The target is translation initiation factor IF-3 from Katanobacteria, possibly just one domain of it.

Target sequence: MYLKLNEKIGSKEVRLIDQNGENVGVKSRDEAIKMAKELGLDLLEVSGSAVPPVCKIIDYNKYLYEQKGKLKKSKSKKTELKEFTMSPNISEGDLNVRIKRAKEFLEDGNMVKFTVKFKGREATYPERGEIKIKIIESELNGMGKVERPLQMVGQLMTVTFMPVSK

Starting nanobody, numbered sequentially along the chain rather than by an antibody scheme: QVQLQESGGGLVQAGGSLRLSCAASGSTSGIYYMGWYRQAPGKEREQVAGILRDGLAYYADSVKGRFTISRDNDTVYLQMNSLKPEDTAVYYCAARERRGLLSVSSFRYWGQGTQVTVSS

Co-folded model of the target and the binder:
Amino acid sequence: MYLKLNEKIGSKEVRLIDQNGENVGVKSRDEAIKMAKELGLDLLEVSGSAVPPVCKIIDYNKYLYEQKGKLKKSKSKKTELKEFTMSPNISEGDLNVRIKRAKEFLEDGNMVKFTVKFKGREATYPERGEIKIKIIESELNGMGKVERPLQMVGQLMTVTFMPVSK
Amino acid sequence: QVQLQESGGGLVQAGGSLRLSCAASGSTSGIYYMGWYRQAPGKEREQVAGILRDGLAYYADSVKGRFTISRDNDTVYLQMNSLKPEDTAVYYCAARERRGLLSVSSFRYWGQGTQVTVSS
Repeated sequence: MYLKLNEKIGSKEVRLIDQNGENVGVKSRDEAIKMAKELGLDLLEVSGSAVPPVCKIIDYNKYLYEQKGKLKKSKSKKTELKEFTMSPNISEGDLNVRIKRAKEFLEDGNMVKFTVKFKGREATYPERGEIKIKIIESELNGMGKVERPLQMVGQLMTVTFMPVSK
Repeated sequence: QVQLQESGGGLVQAGGSLRLSCAASGSTSGIYYMGWYRQAPGKEREQVAGILRDGLAYYADSVKGRFTISRDNDTVYLQMNSLKPEDTAVYYCAARERRGLLSVSSFRYWGQGTQVTVSS
């Protein structure tokens, strides 16, 4: 991993994110460096593929410390499968709670599995579960990609999502 | 053995409204899903909305909040409000008998389509 800091940033203009995380628009590189140095901080290029490149005013030593910890954590952490179970008659409110939680797991790089459990005569009308799964697919669009399409085995209807790569 | 008859298409100005109807006839007792698909020129056919016999409904993201699907037994309706030029397409009514796995099921019955044209 190599980093472009301050004068090593090759573009004359940058899209600047300030020390508070606010996007303050396009600035000259030299102006952005001046702003960072007045705060006792550094200007770091965080996205070189953008035009103009995205740069952030940050504490470089703190950034390195956090990246080192993040890299070590990533090496030891495996992608997990997070599971949700629900009734085909789950309320809209309870469904939304599960969807919100699923978005968080997907953002963290985990896979998410939804299982609709049918009991007794509920299995006679699987369409209700089918529609709930379609709602979930719609709500996770852009964050999760269907890894295993909807399947029904016995009285369990399942679908699995993987996180979308940026 | 199931026939679907659509009505209500036409030409409308952007921001306007249309109401599509689809009546199913024949051996309809097994029909649980009814819905609407649309196909714009040069594009794949896409689902717009679907509804169960008991009224539980699903909407595509592109129409959510603007379109309302409803059902009265074997007749399904699509109320289309705040229409945009992007909604221009042939709209097809679809129905499905089969229950079970979604991945092995498709809408088995289709109407002939009704043209919806939204002008600027």

All structures and binding effects here are model predictions, and experiments might show something different.

## Step 1: L56Y + R96H + L101I

The first step combined L56Y in CDR2 with R96H + L101I in CDR3, and the result was a predicted loss. The edits added an aromatic ring, removed a dependable positive charge and moved the branch point of a hydrophobic side chain. Neither the starting nanobody nor this variant settled into a reliable position on the target, so there were no contacts to explain the loss. The starting sequence remained the best design so far.

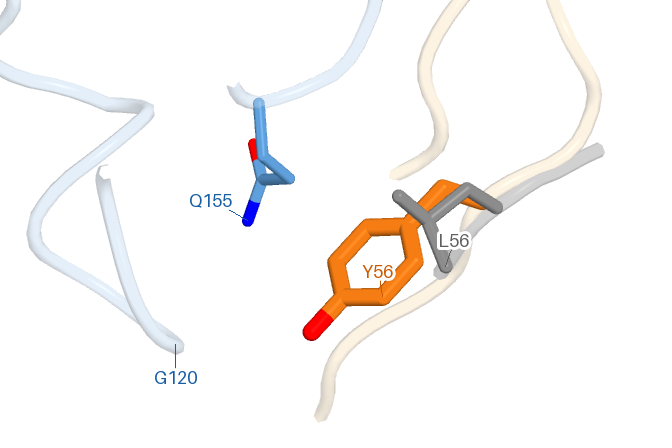
The binder's L56Y near target G120 and Q155, with the old binder laid onto the new pose; in the close-ups, old side chains are gray, new ones orange and target residues blue. Dashes in these pictures mark polar contacts in a single prediction; some don't hold up in repeat predictions, and the text doesn't count them.

## Step 2: A57P

A57P, in CDR2, left predicted binding essentially unchanged. Proline restricts the backbone and can stiffen a loop, but the nanobody's placement on the target was as uncertain with it as without it. The edit was not kept.

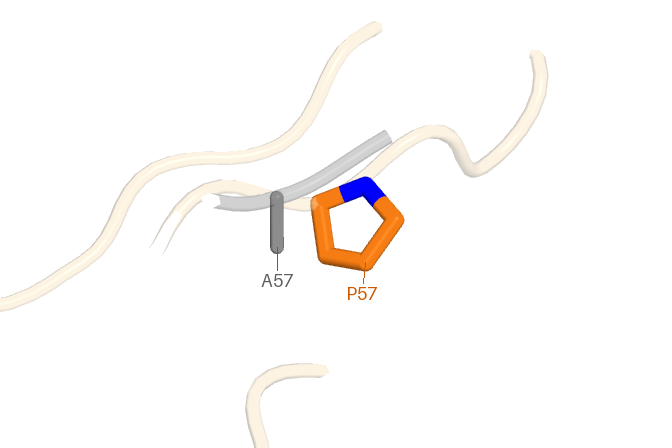
The binder's A57P, with no target residue close enough to be drawn.

## Step 3: R99H + L102I

Two CDR3 edits, R99H + L102I, brought a predicted gain. The nanobody now had a well-defined position against a target helix. Its H99 made a backbone hydrogen bond to target E127, while its I102 packed against target E127, E130 and I131 and made a backbone hydrogen bond to E130.

Isoleucine branches close to the backbone and favors an extended chain, which may have helped present the loop to the helix. Its hydrocarbon also suits the target's I131 and the nonpolar stems of the glutamates. The edits arrived together, so neither could take the credit alone, and both were carried forward.

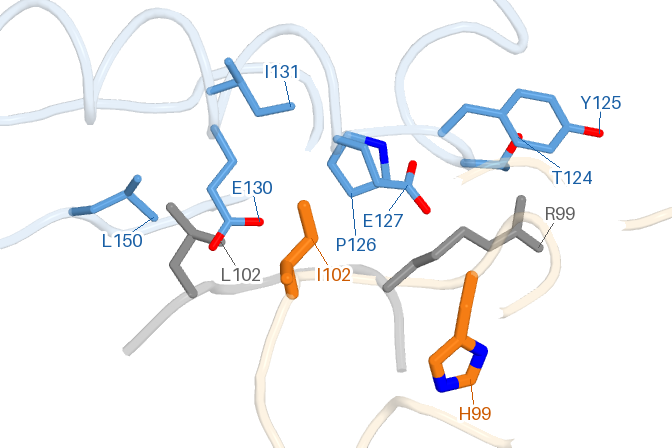
The binder's R99H + L102I with target T124, Y125, P126, E127, E130, I131 and L150.

## Step 4: Y58N

With Y58N in CDR2, the prediction hardly moved. The binder's tyrosine had packed against target I131 and K134, and the smaller asparagine reached the same residues. Apparently an uncharged amide could stand in for the aromatic ring here. Since it offered no advantage, Y58 stayed.

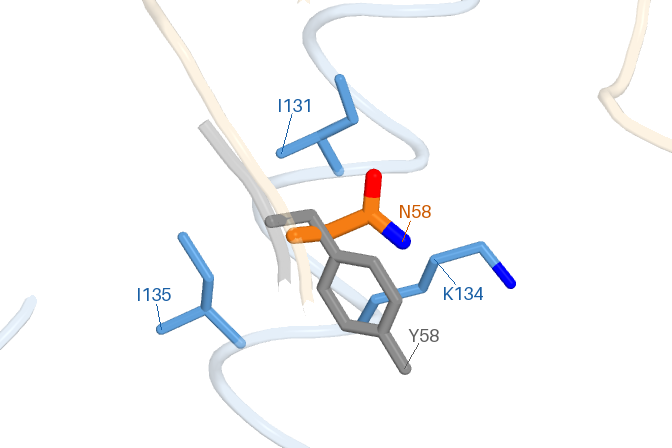
The binder's Y58N with target I131, K134 and I135.

## Step 5: A57S + G100L + L101I

A57S in CDR2, together with G100L + L101I in CDR3, produced a large predicted loss. Beforehand, the binder's A57 had grazed target I131 and I135, G100 had lightly touched P126 and E127, and L101 had packed against E130 and L150. Afterward, the nanobody could no longer be placed with confidence.

Glycine allows backbone shapes that leucine resists, so G100L may have distorted the loop, though the other edits could have contributed. All three were dropped.

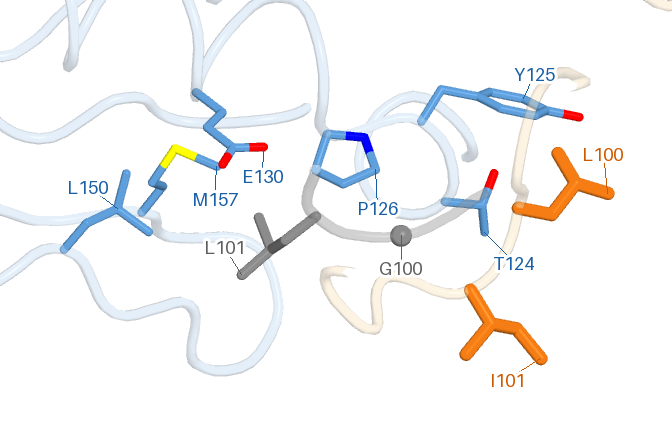
The binder's L101I and G100L with target T124, Y125, P126, E130, L150 and M157, with the variant laid onto the earlier design's pose.

## Step 6: Y33L

The single CDR1 edit Y33L gave a large predicted gain. Neither the tyrosine nor the leucine made a lasting contact with the target, so direct contacts did not explain it. One possibility is that the smaller side chain let the neighboring binding loops sit more comfortably. Y33L joined R99H + L102I in the best design so far.

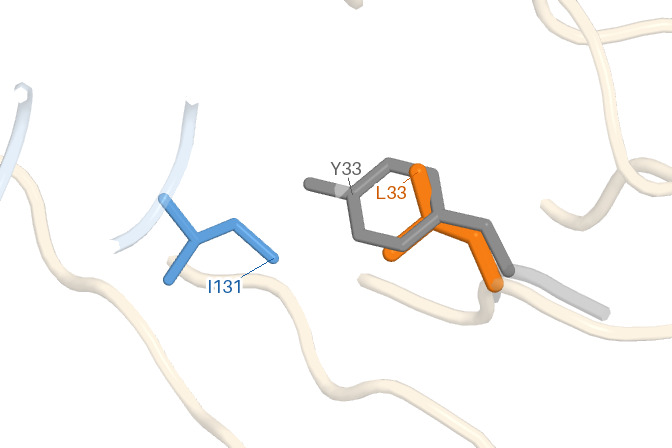
The binder's Y33L with target I131.

## Step 7: L52Q + R98L + H99G

Predicted binding suffered a large loss with L52Q in CDR2 and R98L + H99G in CDR3. The binder's L52 had packed on target I131, R98 had brushed E127, and H99 had lightly touched T124, P126 and E127. The variant had no dependable binding position.

Glutamine put a polar group where hydrocarbon had met hydrocarbon, while the CDR3 edits removed a positive charge near a glutamate and loosened the backbone. Any of these might have mattered, and none was kept.

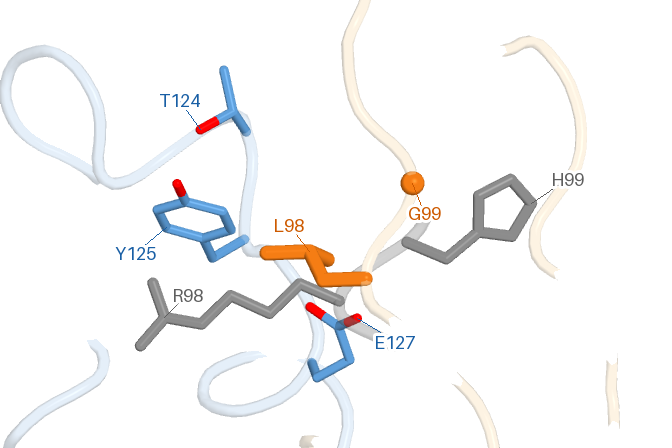
The binder's H99G and R98L with target T124, Y125 and E127, with the variant laid onto the earlier design's pose.

## Step 8: L52T + H99R + I102G

L52T + H99R + I102G, spanning CDR2 and CDR3, led to a large predicted loss. The nanobody's placement again became uncertain. Its L52 and I102 had both packed on target I131, and I102 had also lain against E127 and E130. Threonine is shorter and more polar than leucine, and glycine has no side chain to pack, so the variant probably left this patch poorly covered. The return to arginine at binder position 99 could not be judged separately, and the set was discarded.

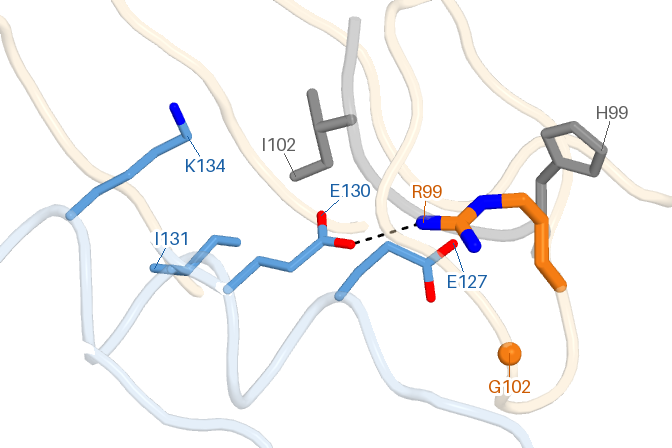
The binder's H99R and I102G with target E127, E130, I131 and K134.

## Step 9: G100Y

On its own, G100Y in CDR3 caused a large predicted loss. The binder's glycine had sat lightly against target P126 and E127, whereas the much bigger tyrosine found no consistent contact. The position seemed to need glycine's small size or backbone freedom, a reading that also fit the leucine variant in step 5. G100 was retained.

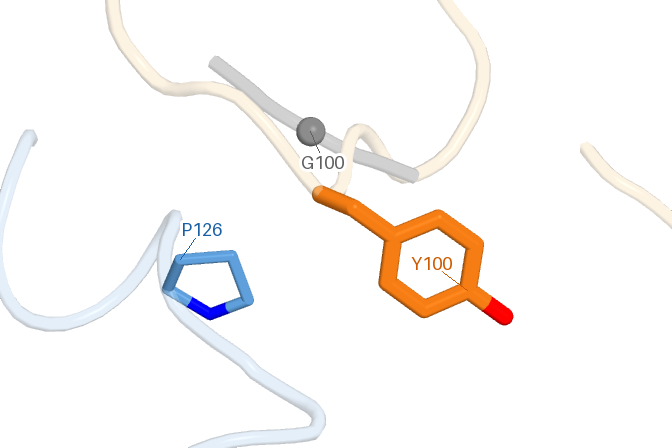
The binder's G100Y with target P126.

## Step 10: L101K

Next came L101K in CDR3, a large predicted loss. The binder's leucine had packed against target E130 and L150, but the lysine only grazed P126 and E127, forming no salt bridge despite the nearby glutamates.

Other contacts shifted too. Binder I102 lost its packing on target E127 and its backbone hydrogen bond to E130, and picked up packing on M152 and M157. Binder V104 took over the backbone bond to E130, and framework K64 lost its hydrogen bond to target S138. This suggested that swapping a hydrophobic side chain for a charged one had made the loop slip along the target. L101 stayed.

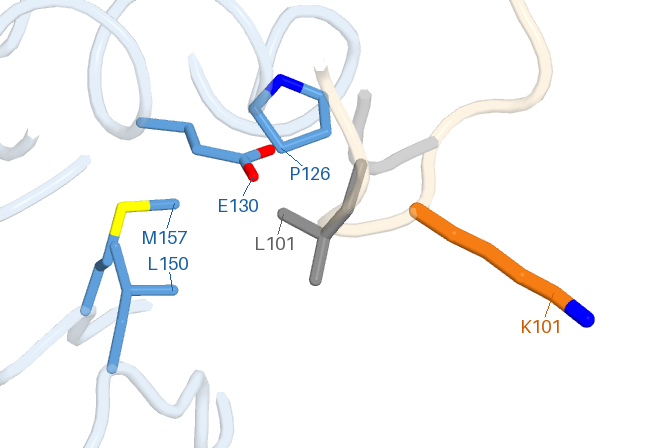
The binder's L101K with target P126, E130, L150 and M157.

## Step 11: Y58D

The outcome of Y58D in CDR2 was a large predicted loss. The tyrosine's packing on target I131 and K134 gave way to an uncertain placement of the whole nanobody. Aspartate might have been expected to pair with K134, but it would also have brought a charge up against hydrophobic I131. Similarly sized asparagine had been tolerated in step 4, albeit before Y33L, so charge was a likelier cause than size. The edit was dropped.

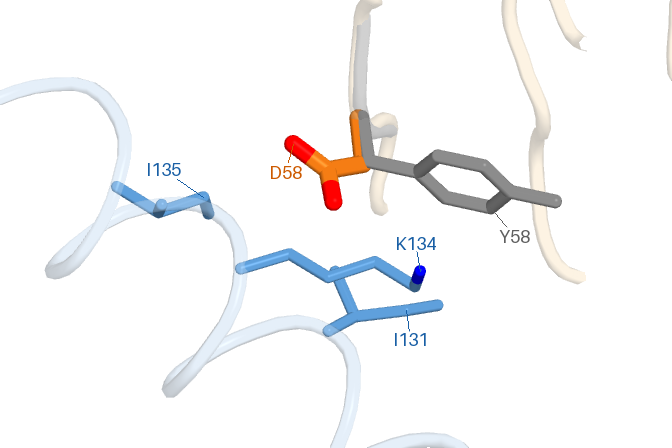
The binder's Y58D with target I131, K134 and I135, with the variant laid onto the earlier design's pose.

## Step 12: L33Y + H99R + V104E

L33Y + H99R + V104E, which restored two starting residues and added a charge to CDR3, came out as a predicted loss. Binder Y33 grazed target I131, where leucine had made no lasting contact. R99 exchanged histidine's light contacts for a backbone hydrogen bond to target E127, and position 104 had no regular target partner as either valine or glutamate.

Meanwhile, binder Y58 stopped packing on target I131. The restored tyrosine may have disturbed the fit there, which would agree with step 6, but this combination could not establish that. The best design so far was unchanged.

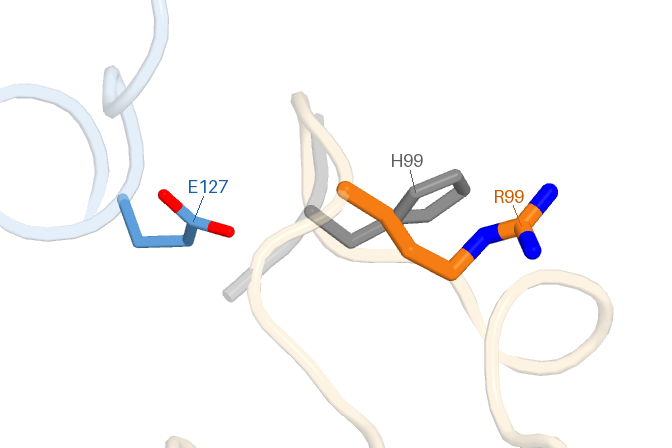
The binder's H99R with target E127.

## Step 13: Y32F + L56A

A large predicted loss followed Y32F in CDR1 plus L56A in CDR2. Binder F32 packed on target E127 just as the tyrosine had. Binder L56, however, had lain across target R128, I131 and K132, and alanine barely reached I131. Binder I102 also lost its packing on I131.

Leucine is long enough to cover both that isoleucine and the hydrocarbon stems of the flanking basic residues. Shortening it was the more plausible cause, although the edits were not tested apart. Neither was kept.

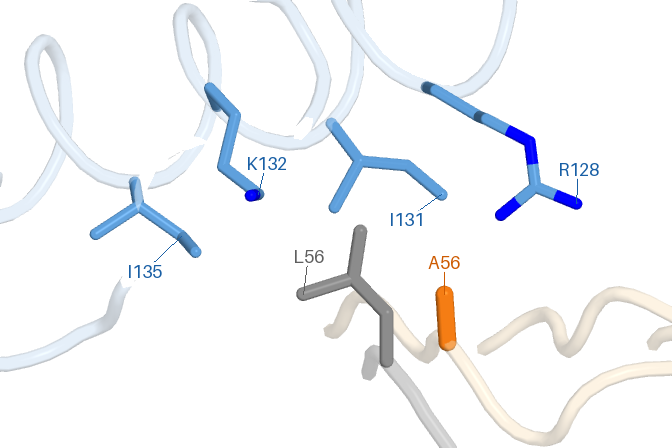
The binder's L56A with target R128, I131, K132 and I135.

## Step 14: R98F + I102K

The CDR3 pair R98F + I102K registered a large predicted loss. Binder R98 had only brushed target E127, while I102 had packed on E127, E130 and I131 and made a backbone hydrogen bond to E130. With the edits, no reliable binding position emerged. Lysine could complement the glutamates in principle, but was probably a poor substitute for compact hydrophobic packing on I131. The phenylalanine's share was unknown, and both edits were dropped.

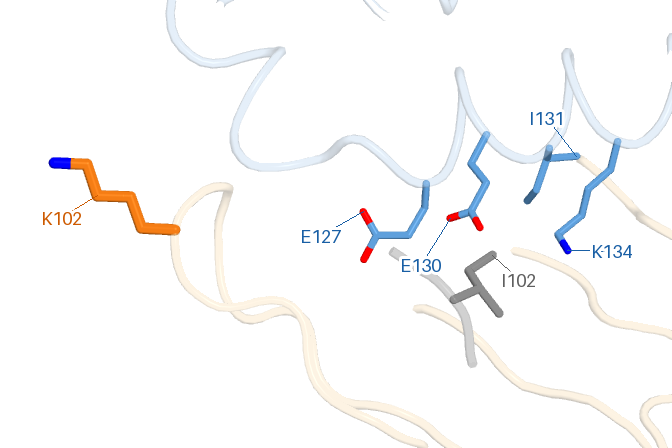
The binder's I102K with target E127, E130, I131 and K134, with the variant laid onto the earlier design's pose.

## Step 15: Y32P + R96M + S103T

Y32P in CDR1 with R96M + S103T in CDR3 yielded a predicted gain. At the edited positions, contact actually decreased. Binder P32 only grazed target E127, where tyrosine had packed, and M96 gave up arginine's salt bridge to E127. Position 103 made no lasting target contact before or after.

Elsewhere, the binder's framework D61 gained a hydrogen bond to target N141, while L101 loosened its packing on target L150. These contacts did not clearly account for the gain, though proline and threonine may have helped shape the loops. All three edits were carried forward.

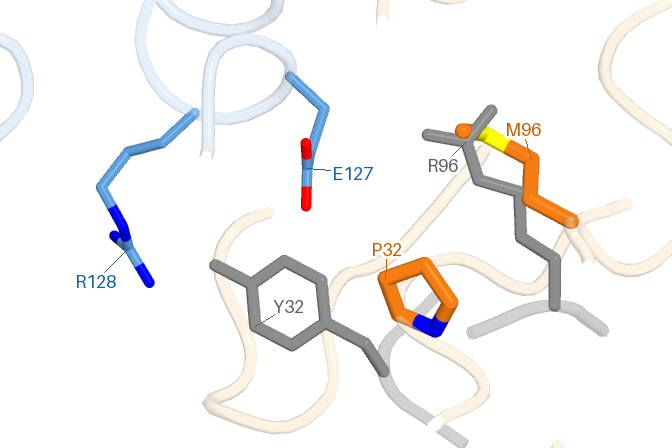
The binder's Y32P and R96M with target E127 and R128.

## Step 16: G100L + L101N + I102T

Changing three consecutive CDR3 residues, G100L + L101N + I102T, resulted in a large predicted loss. Binder G100 had made a backbone hydrogen bond to target E127, and L101 had lightly touched P126, E130, L150 and M157. I102 had packed on E127, E130, I131 and K134 while keeping its backbone bond to E130.

The variant could not be placed confidently. Replacing the glycine and making both hydrophobic neighbors polar probably compromised loop shape and packing together, and the edits were discarded.

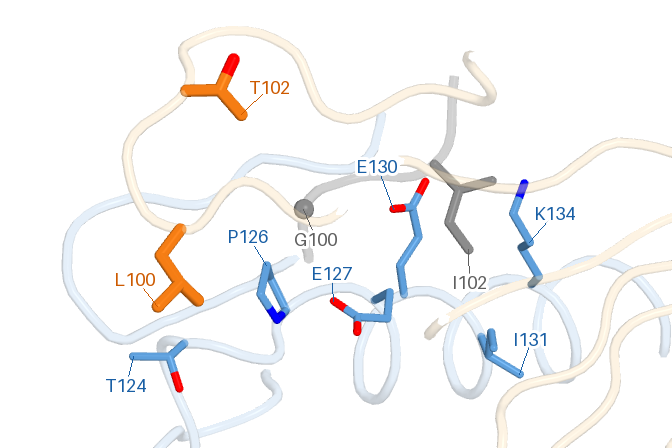
The binder's I102T and G100L with target T124, P126, E127, E130, I131 and K134, with the variant laid onto the earlier design's pose.

## The final design

The best design overall came from step 15 and carried Y32P + Y33L + R96M + R99H + L102I + S103T. It showed a large predicted gain over the start and had a confidently modelled interface.

Final sequence: QVQLQESGGGLVQAGGSLRLSCAASGSTSGIPLMGWYRQAPGKEREQVAGILRDGLAYYADSVKGRFTISRDNDTVYLQMNSLKPEDTAVYYCAAMERHGLITVSSFRYWGQGTQVTVSS

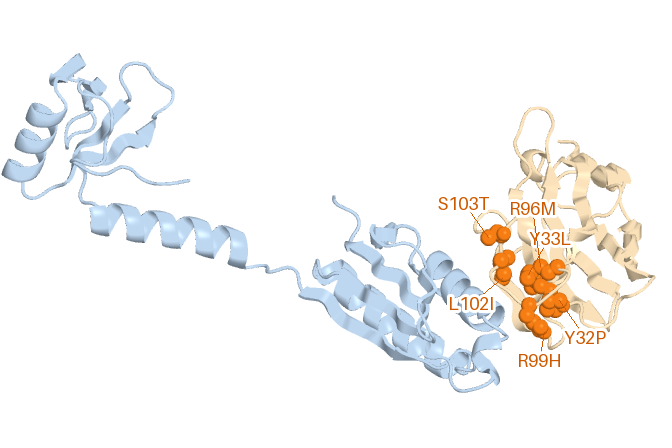
The whole final complex, with the target pale blue, the binder pale orange and the side chains that differ from the start as orange spheres.

## What this target wants from a binder

The predictions favor hydrophobic cover around target I131, supplied by binder L52, L56, Y58 and I102. Leucines suit positions 52 and 56, where they also pack on target R128. Position 58 accepted tyrosine or uncharged asparagine, and isoleucine suits position 102.

In CDR3, the predictions favor H99, G100, L101 and I102 together. Histidine packs on target Y125 and E127 and hydrogen bonds to E127, while G100 and I102 make backbone hydrogen bonds to E127 and E130, respectively. Leucine at binder position 33 was strongly preferred to tyrosine despite making no lasting contact.

Polar contacts complete the modelled interface: binder D54 forms a salt bridge with target R128, D61 hydrogen bonds to S138 and N141, and K64 hydrogen bonds to S138 and pairs with E139. These binder positions were never edited, so their importance is untested.

The clearest things to avoid, according to the predictions, are bulk at binder position 100, lysine at 101 and aspartate at 58. Combined edits also argue against smaller or more polar residues at 52, 56 and 102. Although the target helix is rich in charges, the predictions favor close packing and a well-shaped CDR3 over adding opposite charges to match them.